# Mutations in a nanobody designed against a DUF2218 domain-containing protein

The target was a DUF2218 domain-containing protein from Alphaproteobacteria.

Target sequence: MAEPVSTTVTIATEHGSRYLQQLAKHWAHKFATEFDPTHASIVNDEGKGVELDASASQLSIRAFAADAETLAPWRQVVEDHIARFAFREELTFDWTA

Starting nanobody, numbered sequentially along the chain: QVQLVESGGGSVQAGGSLRLSCAASGQTYSIFYMGWFRQAPGKEREGVAALDLFNGGPYYADSVKGRFTVSLDNAKNTVYLQMNSLKPEDTALYYCAAETSGGRTRELSDDYTYWGQGTQVTVSA

Co-folded model of the target and the binder:
């Protein structure tokens, strides 16, 4: 049985709470979502999803999927959406392998 | 990745109305923009109406402003084009398009990545 895979990034930003809430609201019709000002859990019935945690100075993102072939494009989708919400600042995404 | 299926085309007399539908399936969570384009025989494809799914838009071609309305039913992954006061010059093959590249704003440029097969609209004088 293949184990699920994940990748993480931590981004310096003072706006992480805003971004995670925007993402969870944006995908509420596509994924099962739960969120508050510091945490969001977004997952579908295929085991694809993302967990986000915000502090005053950081946004931590963990993207996960059933396998690496699924994870790579999914991570890019997550990154692109966060970058879209972060239109007033430049974010750098240095994901772990 | 994303599949698009248009419906609702047909023939009407000038002054009539039609409502087009475009149902999206596949990785719909990746869509940033959806739009309607049209191509009449012998002409270039042109943008008609579009939505930015991040609460931007709508955008309309000048030739259809006030007559056409684009809208989204997000729960059904379906975009609509309500076409009122139709004119013979609206006759064309109408395409639905979707864009998954999120790094820039789209208006009515036709560089969208995913396309439906089109639905014919014919307006008689």
């Amino acid at each position: 049985m293949a184990e699920p895979v994940s990748t993480t990034v931590t981004i310096a930003t003072e706006h992480g709470s805003r971004y995670l809430q925007q993402l969870a609201k944006h995908w509420a019709h596509k994924f099962a979502t739960e969120f508050d000002p510091t945490h969001a859990s977004i997952v579908n019935d295929e085991g694809k999803g993302v967990e986000l945690d915000a502090s005053a100075s950081q946004l931590s993102i963990r993207a996960f999927a059933a396998d690496a072939e699924t994870l790579a494009p999914w991570r890019q989708v997550v990154e692109d959406h966060i970058a879209r919400f972060a239109f007033r600042e430049e974010l750098t995404f240095d994901w772990t392998a | 990745q994303v599949q698009l299926v248009e419906s609702g085309g047909g023939s009407v007399q000038a002054g009539g109305s039609l409502r087009l539908s475009c149902a999206a399936s596949g990785q719909t969570y990746s869509i940033f923009y959806m739009g309607w384009f049209r191509q009449a025989p012998g002409k270039e494809r042109e943008g008609v109406a579009a939505l930015d799914l991040f609460n931007g838009g709508p955008y309309y071609a000048d030739s259809v402003k006030g007559r056409f309305t684009v809208s989204l039913d997000n729960a059904k992954n379906t975009v609509y084009l309500q076409m009122n006061s139709l004119k013979p010059e609206d006759t064309a093959l109408y395409y639905c398009a979707a864009e998954t590249s999120g790094g820039r704003t789209r208006e009515l440029s036709d560089d969208y990545t995913y396309w439906g097969q089109g639905t014919q609209v014919t307006v008689s004088a």

All structures and mutational effects were predicted by computation, and none was determined by experiment.

## Tyrosine in place of Phe54

The starting design served as the initial baseline. Tyrosine was put in place of its CDR2 residue Phe54, which lay against target His26, His81, Arg84 and Phe85. The variant ranked far worse, and no reliable complex was predicted. The added hydroxyl may have been too bulky or too polar for this partly enclosed site.

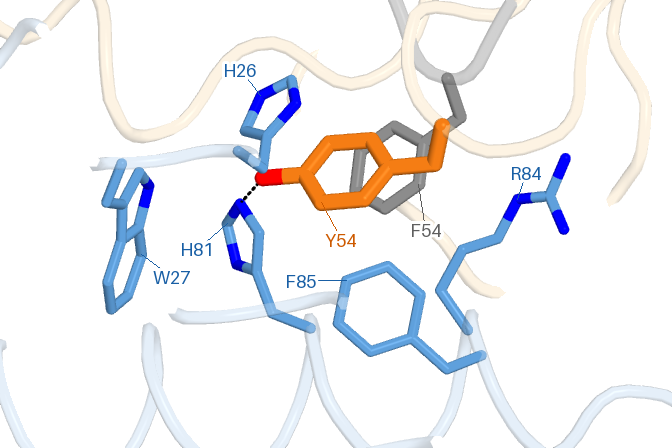
Tyrosine (orange) in place of binder Phe54 (gray), with target His26, Trp27, His81, Arg84 and Phe85 (blue). Here and below, any dashes link polar atoms that lie close in one sampled model; the description keeps to bonds found in a majority of the models.

## Alanine, isoleucine and glutamate in place of Thr28, Phe54 and Gly102

Binder Thr28 (CDR1) rested on target Lys30, Phe54 occupied the site beside target Phe85, and Gly102 (CDR3) grazed target Arg84. Substituting alanine, isoleucine and glutamate, respectively, gave a large predicted loss. The binding mode became uncertain. Isoleucine branches close to the backbone and may have fitted poorly, but no mutation could be singled out.

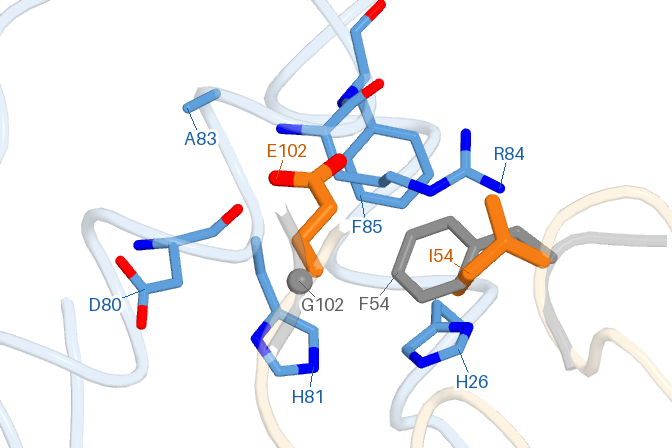
Isoleucine and glutamate in place of binder Phe54 and Gly102, overlaid on the baseline pose near target His26, Asp80, His81, Arg84 and Phe85.

## Threonine and tryptophan in place of Gln27 and Thr28

In CDR1, threonine replaced Gln27, which brushed target Lys48, and tryptophan replaced Thr28, the neighbor of target Lys30. The pair was strongly disfavored by the calculation, which could not place the nanobody with confidence. The large indole may have crowded the target loop, although either mutation could have been responsible.

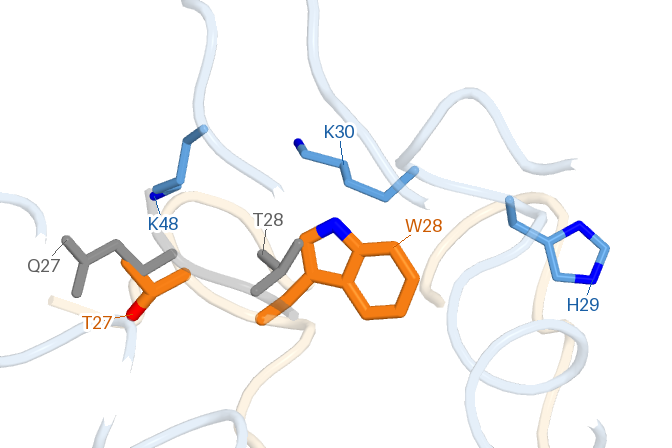
Threonine and tryptophan in place of binder Gln27 and Thr28, with target His29, Lys30 and Lys48.

## Glycine in place of Leu108

Binder Leu108 in CDR3 had no persistent contact with the target. Glycine in its place was predicted to be harmless but no real improvement, so the baseline was kept. Glycine made no steady contact either, consistent with a position outside the interface.

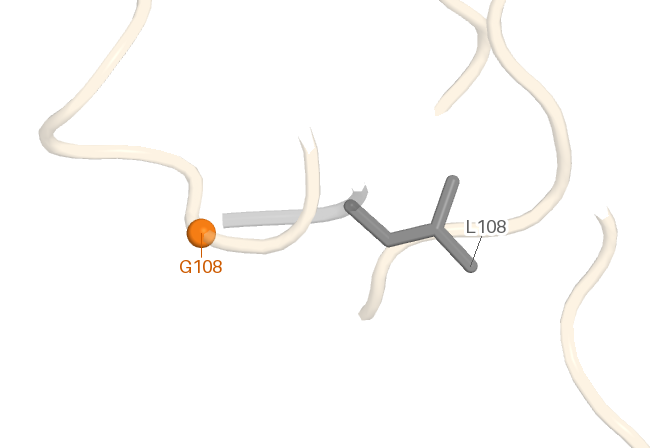
Glycine in place of binder Leu108, with the baseline nanobody overlaid on the variant's pose and no target residue in range.

## Phenylalanine in place of Tyr29

Binder Tyr29 in CDR1 lay against target Trp27, Lys30, Phe31, Trp74 and Val77. It hydrogen-bonded to target Lys48 and made backbone hydrogen bonds with target Trp27 and His81. With phenylalanine in its place, predicted affinity decreased sharply and the complex became uncertain. Only the hydroxyl had been removed, which suggested that the bond to Lys48 helped hold the ring in its aromatic pocket.

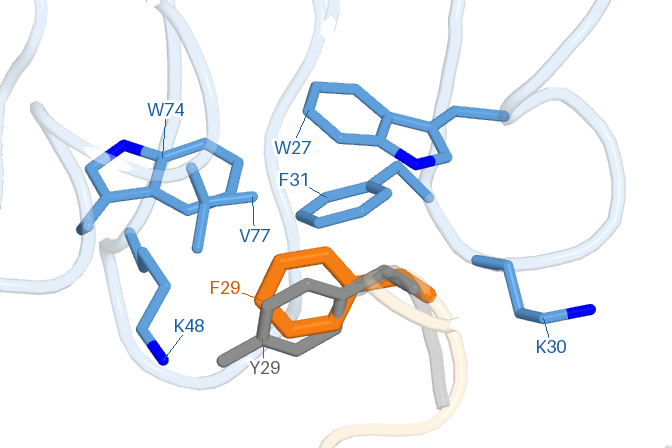
Phenylalanine in place of binder Tyr29, overlaid on the baseline pose with target Trp27, Lys30, Phe31, Lys48, Trp74 and Val77.

## Aspartate in place of Leu53

Aspartate was introduced in place of CDR2 Leu53, which made only glancing contact with target His26. The mutation was predicted to be very harmful, leaving no dependable model of the complex. So light a contact did not explain the loss. A second carboxylate beside binder Asp52, which formed a salt bridge with target Arg84, may have disturbed the loop.

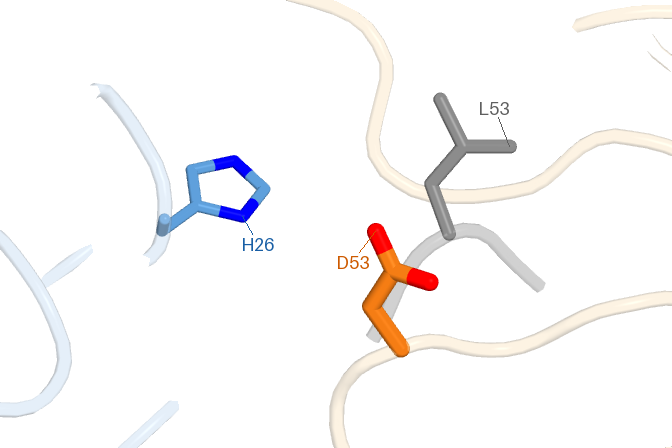
Aspartate in place of binder Leu53, with target His26.

## Valine in place of Ser30

Binder Ser30 in CDR1 sat against target Val77. The variant with valine in its place ranked far worse and had no well-defined position on the target. Although two valines might be expected to pack well together, the branched side chain may have lacked room or shifted the adjacent binder Tyr29.

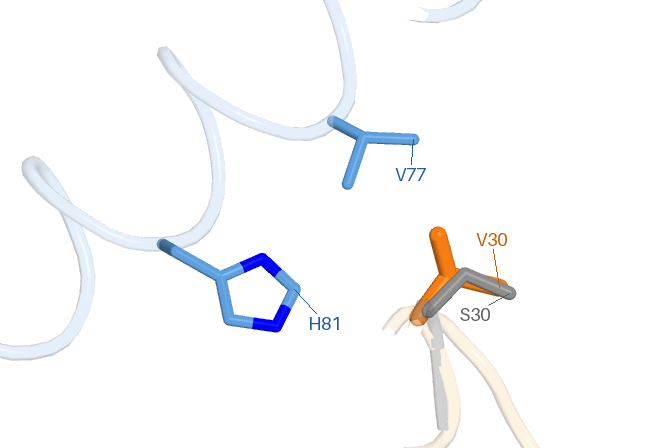
Valine in place of binder Ser30, overlaid on the baseline pose with target Val77 and His81.

## Serine in place of Gly102

Serine was placed at binder position 102, where glycine had just reached target Arg84. The calculation favored this variant, and it became the baseline. Ser102 lightly touched target Asp80 and Arg84, and binder Tyr33 (CDR1) gained a hydrogen bond to Arg84. A small polar side chain probably suited this charged edge and may have steadied the residues around the arginine.

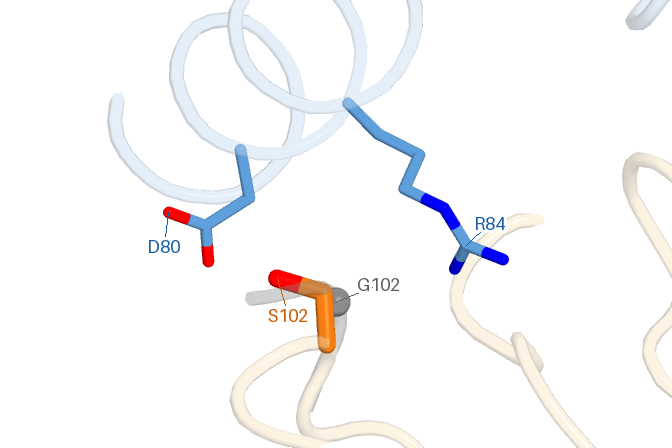
Serine in place of binder Gly102, with target Asp80 and Arg84.

## Glutamate and valine in place of Tyr29 and Ser30

Glutamate replaced binder Tyr29, still in the pocket around target Trp27, and valine replaced Ser30, now only skimming target Val77 and His81. A large predicted loss followed, with no credible complex. Glutamate would have put a charge among aromatic rings, but valine had already been very harmful alone, so the glutamate's share was unknown.

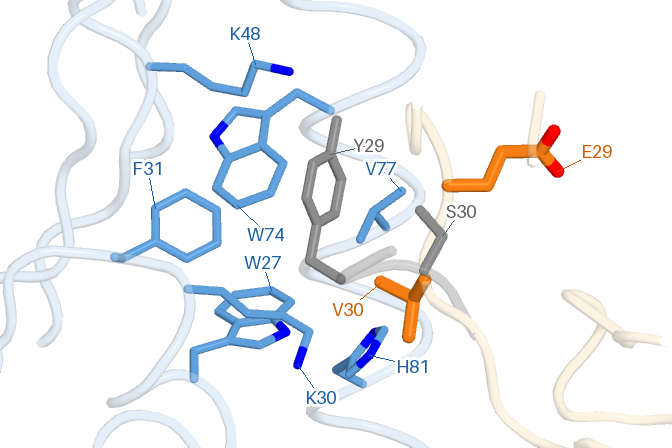
Glutamate and valine in place of binder Tyr29 and Ser30, overlaid on the baseline pose with target Trp27, Phe31, Lys48, Trp74, Val77 and His81.

## Valine and threonine in place of Phe32 and Ser102

Binder Phe32 in CDR1 lay across target Asp80, His81 and Arg84, and Ser102 bordered the same patch. With valine and threonine in their respective places, the variant ranked far below the baseline and its placement was unreliable. Valine probably covered less of this helix than the flat ring had, though threonine's extra methyl group could also have interfered.

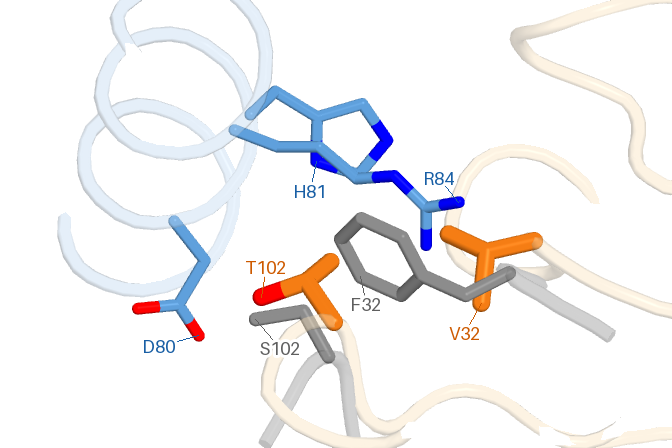
Valine and threonine in place of binder Phe32 and Ser102, with target Asp80, His81 and Arg84.

## Tryptophan and proline in place of Phe32 and Leu53

Tryptophan replaced binder Phe32 on the helix bearing target His81, and proline replaced Leu53 near target His26. The calculation strongly disfavored the combination and did not settle on a binding mode. An oversized ring or a proline-constrained CDR2 backbone could each have accounted for this.

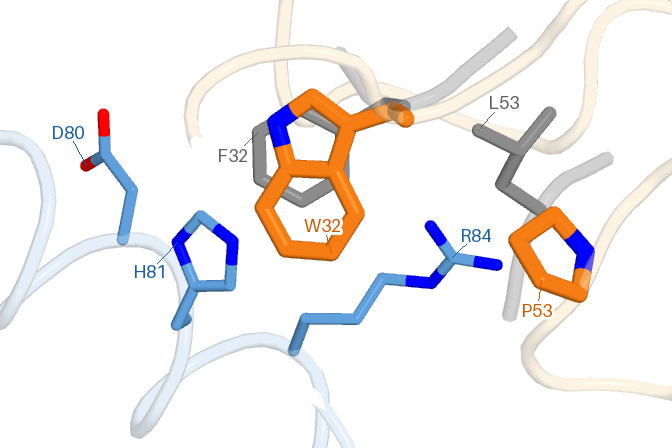
Tryptophan and proline in place of binder Phe32 and Leu53, with target Asp80, His81 and Arg84.

## Asparagine, aspartate and glutamate in place of Asp52, Leu53 and Asp111

Binder Asp52 was the salt-bridge partner of target Arg84, Leu53 grazed target His26, and Asp111 (CDR3) had no lasting contact. On changing them to asparagine, aspartate and glutamate, respectively, predicted affinity decreased steeply and the interface was no longer well defined. Neutral asparagine cannot form a salt bridge, but Asp53 alone had caused a large predicted loss, so the bridge's value was not isolated.

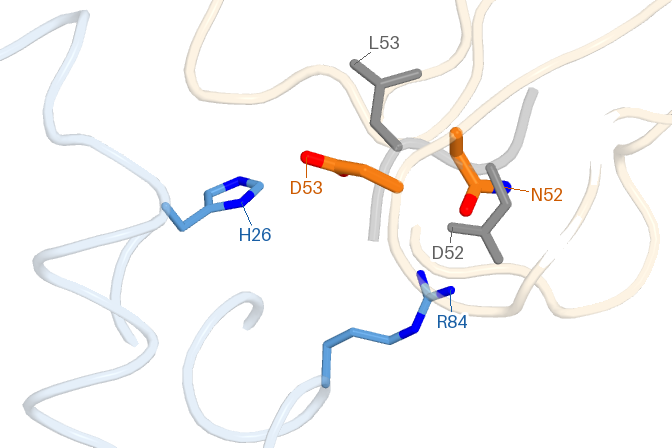
Asparagine and aspartate in place of binder Asp52 and Leu53, overlaid on the baseline pose with target His26 and Arg84.

## Leucine in place of Phe54

Leucine was put in place of binder Phe54, which still contacted target His26, His81, Arg84 and Phe85. The result was a predicted gain, and the mutation was carried forward. Leu54 kept the same partners, so the site did not appear to need an aromatic ring. Leucine probably fitted more easily, being smaller than phenylalanine or tyrosine and branched farther from the backbone than isoleucine.

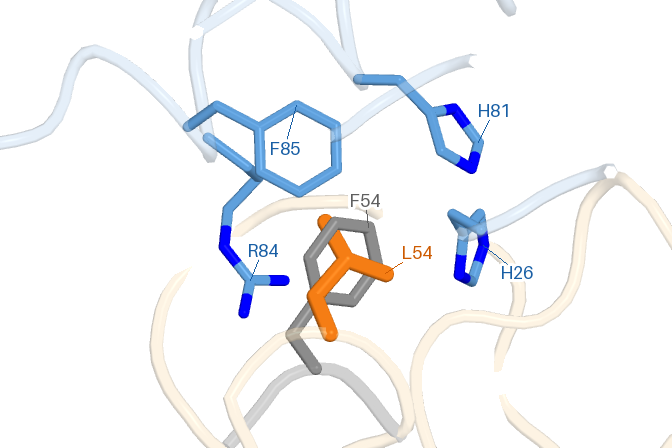
Leucine in place of binder Phe54, with target His26, His81, Arg84 and Phe85.

## Asparagine and arginine in place of Tyr33 and Leu54

Asparagine replaced binder Tyr33, which hydrogen-bonded to target Arg84, and arginine replaced Leu54 in the adjoining site. Together they were predicted to be highly harmful, and no trustworthy complex emerged. Asparagine was probably too short to keep the bond, while arginine would have brought like charges together. The two effects could not be separated.

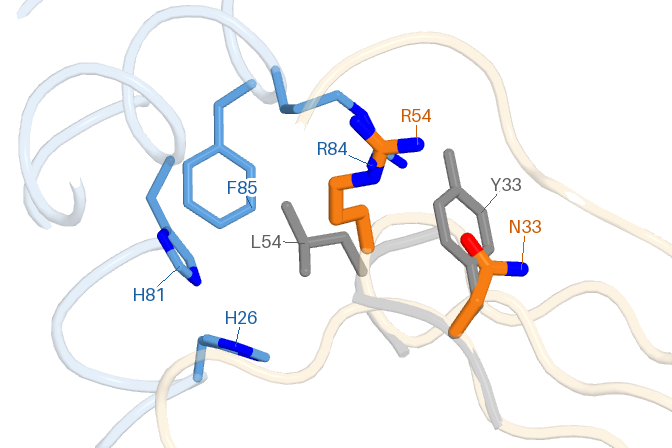
Asparagine and arginine in place of binder Tyr33 and Leu54, overlaid on the baseline pose with target His26, His81, Arg84 and Phe85.

## Leucine and glycine in place of Ile31 and Leu108

Neither Ile31 (CDR1) nor Leu108 of the binder touched the target consistently. The variant with leucine and glycine in their respective places ranked better and became the baseline. Leu31 brushed target His81, while Gly108 remained out of contact. Since Gly108 had been neutral in the starting design, Leu31 was the likelier contributor, though its faint contact explained little.

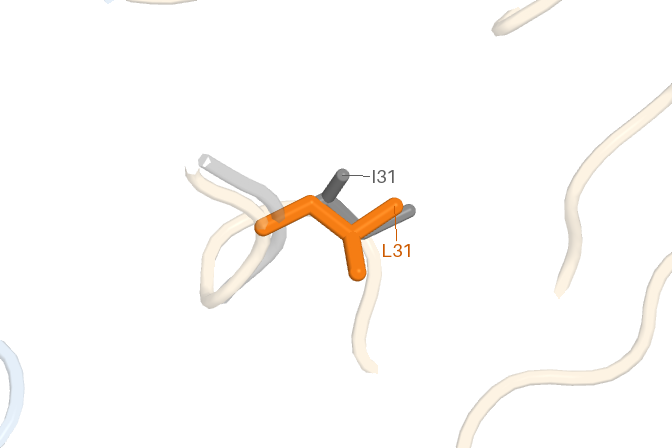
Leucine in place of binder Ile31, with no target residue near enough to be drawn.

## Glutamate in place of Leu54

Glutamate was introduced in place of binder Leu54, which nestled among target His26, His81, Arg84 and Phe85. This variant ranked far worse, and its binding mode was unresolved. Any attraction to Arg84 apparently failed to offset the cost of burying a carboxylate and losing nonpolar packing.

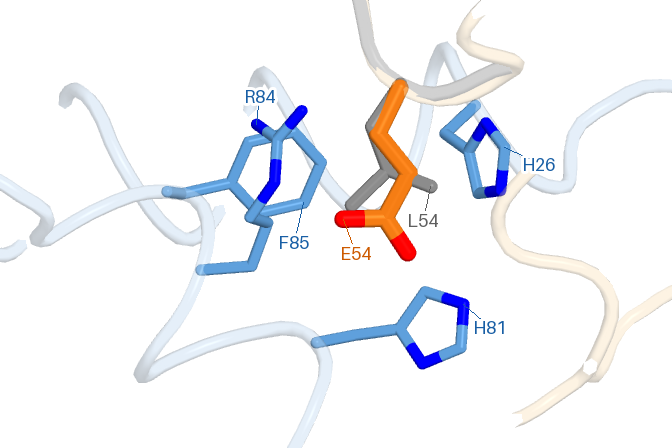
Glutamate in place of binder Leu54, overlaid on the baseline pose with target His26, His81, Arg84 and Phe85.

## Serine, lysine and arginine in place of Gly57, Gly103 and Glu107

Binder Gly57 (CDR2), Gly103 and Glu107 (both CDR3) had no stable target contacts. With serine, lysine and arginine in their respective places, predicted affinity increased, and all three joined the baseline. None made steady contact itself. The hydrogen bond from binder Tyr33 to target Arg84, which had lapsed, reappeared, while binder Tyr29 lost its packing against target Val77. The gain was probably indirect, through loop shape or overall charge, and could not be assigned to one mutation.

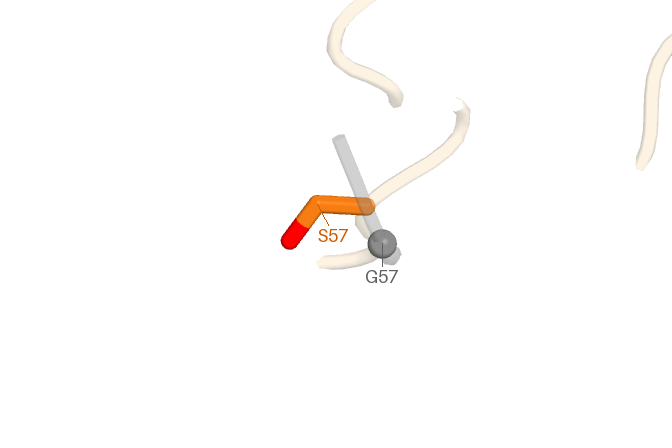
Serine in place of binder Gly57, with no target residue near enough to be drawn.

## Leucine in place of Tyr29

Leucine replaced binder Tyr29, which lay against target Trp27, Phe31 and Trp74 and retained its hydrogen bonds to target Trp27, Lys48 and His81. The calculation strongly disfavored the mutation. Leu29 still touched Trp27 and Phe31 but lost Trp74 and all those hydrogen bonds, and binder Tyr33 lost its bond to target Arg84. Taken with the phenylalanine variant, this suggested that nonpolar packing alone was insufficient and that the pocket suited tyrosine's reach and hydroxyl.

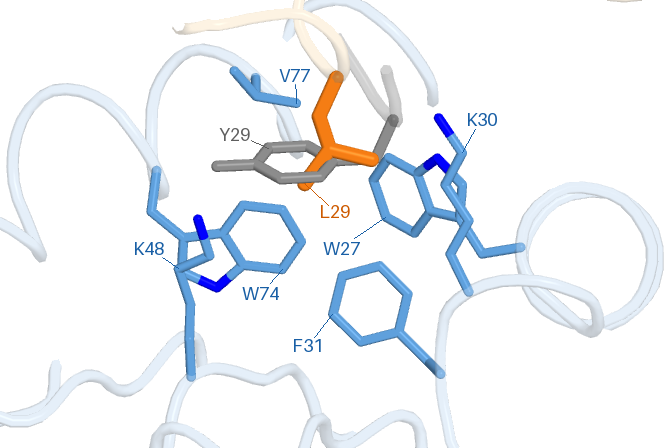
Leucine in place of binder Tyr29, with target Trp27, Lys30, Phe31, Lys48, Trp74 and Val77.

## Arginine in place of Asp110

Arginine was put in place of binder Asp110, a CDR3 residue without regular target contact. The ranking was essentially unchanged, and the baseline was retained. Arg110 also stayed clear of the target, suggesting that extra positive charge was not helpful in itself.

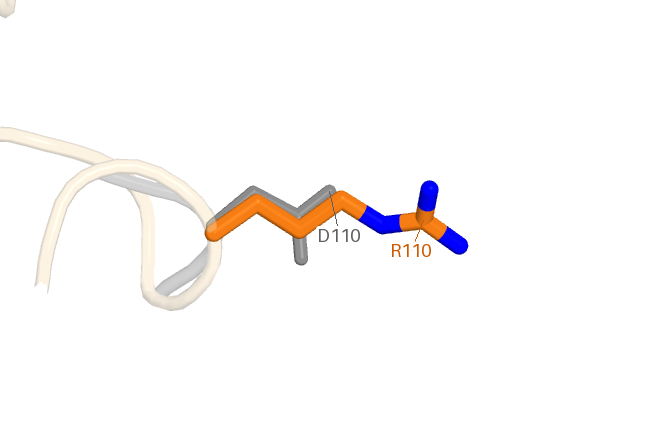
Arginine in place of binder Asp110, with no target residue near enough to be drawn.

## The best design

The best design carried Leu31, Leu54, Ser57, Ser102, Lys103, Arg107 and Gly108. It ranked far better than the starting nanobody, and its interface was predicted with confidence.

Final sequence: QVQLVESGGGSVQAGGSLRLSCAASGQTYSLFYMGWFRQAPGKEREGVAALDLLNGSPYYADSVKGRFTVSLDNAKNTVYLQMNSLKPEDTALYYCAAETSSKRTRRGSDDYTYWGQGTQVTVSA

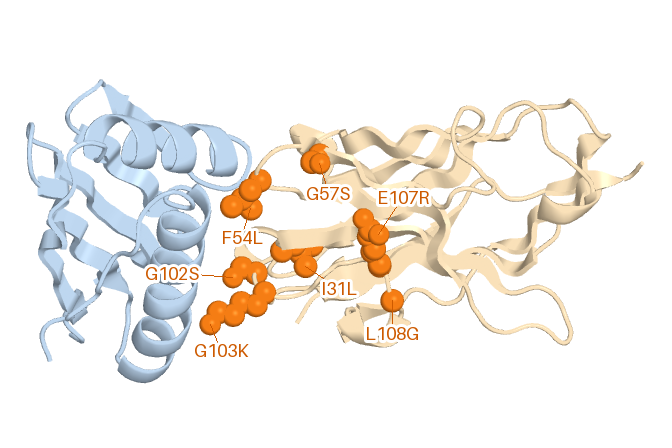
The final complex, with the target in pale blue, the binder in pale orange and side chains differing from the start as orange spheres.

## What the predictions favored against this target

The modelled interface rested mainly on CDR1 and CDR2. The predictions favored tyrosine at binder position 29, with its ring against target Trp27, Phe31 and Trp74 and a hydrogen bond to target Lys48. At binder position 54 they favored a moderately sized nonpolar side chain, leucine over phenylalanine, against target His26, His81, Arg84 and Phe85.

Target Arg84 was also surrounded by the ring of binder Phe32, the carboxylate of Asp52, a hydrogen bond from Tyr33 and the small polar Ser102. Binder framework residues Asn74 and Asn77 hydrogen-bonded to target Lys30, and Asn74 and Ala75 rested on target His29. Of these residues, only Ser102 was tested on its own.

The calculation disfavored phenylalanine or leucine at binder position 29, valine at 30, aspartate at 53, and tyrosine or glutamate at 54. Variants altering binder positions 27, 28, 32, 33 or 52 also ranked far worse, but always carried more than one mutation. Positions outside the interface were more tolerant, and the predicted gains came from modest adjustments that preserved the central contacts.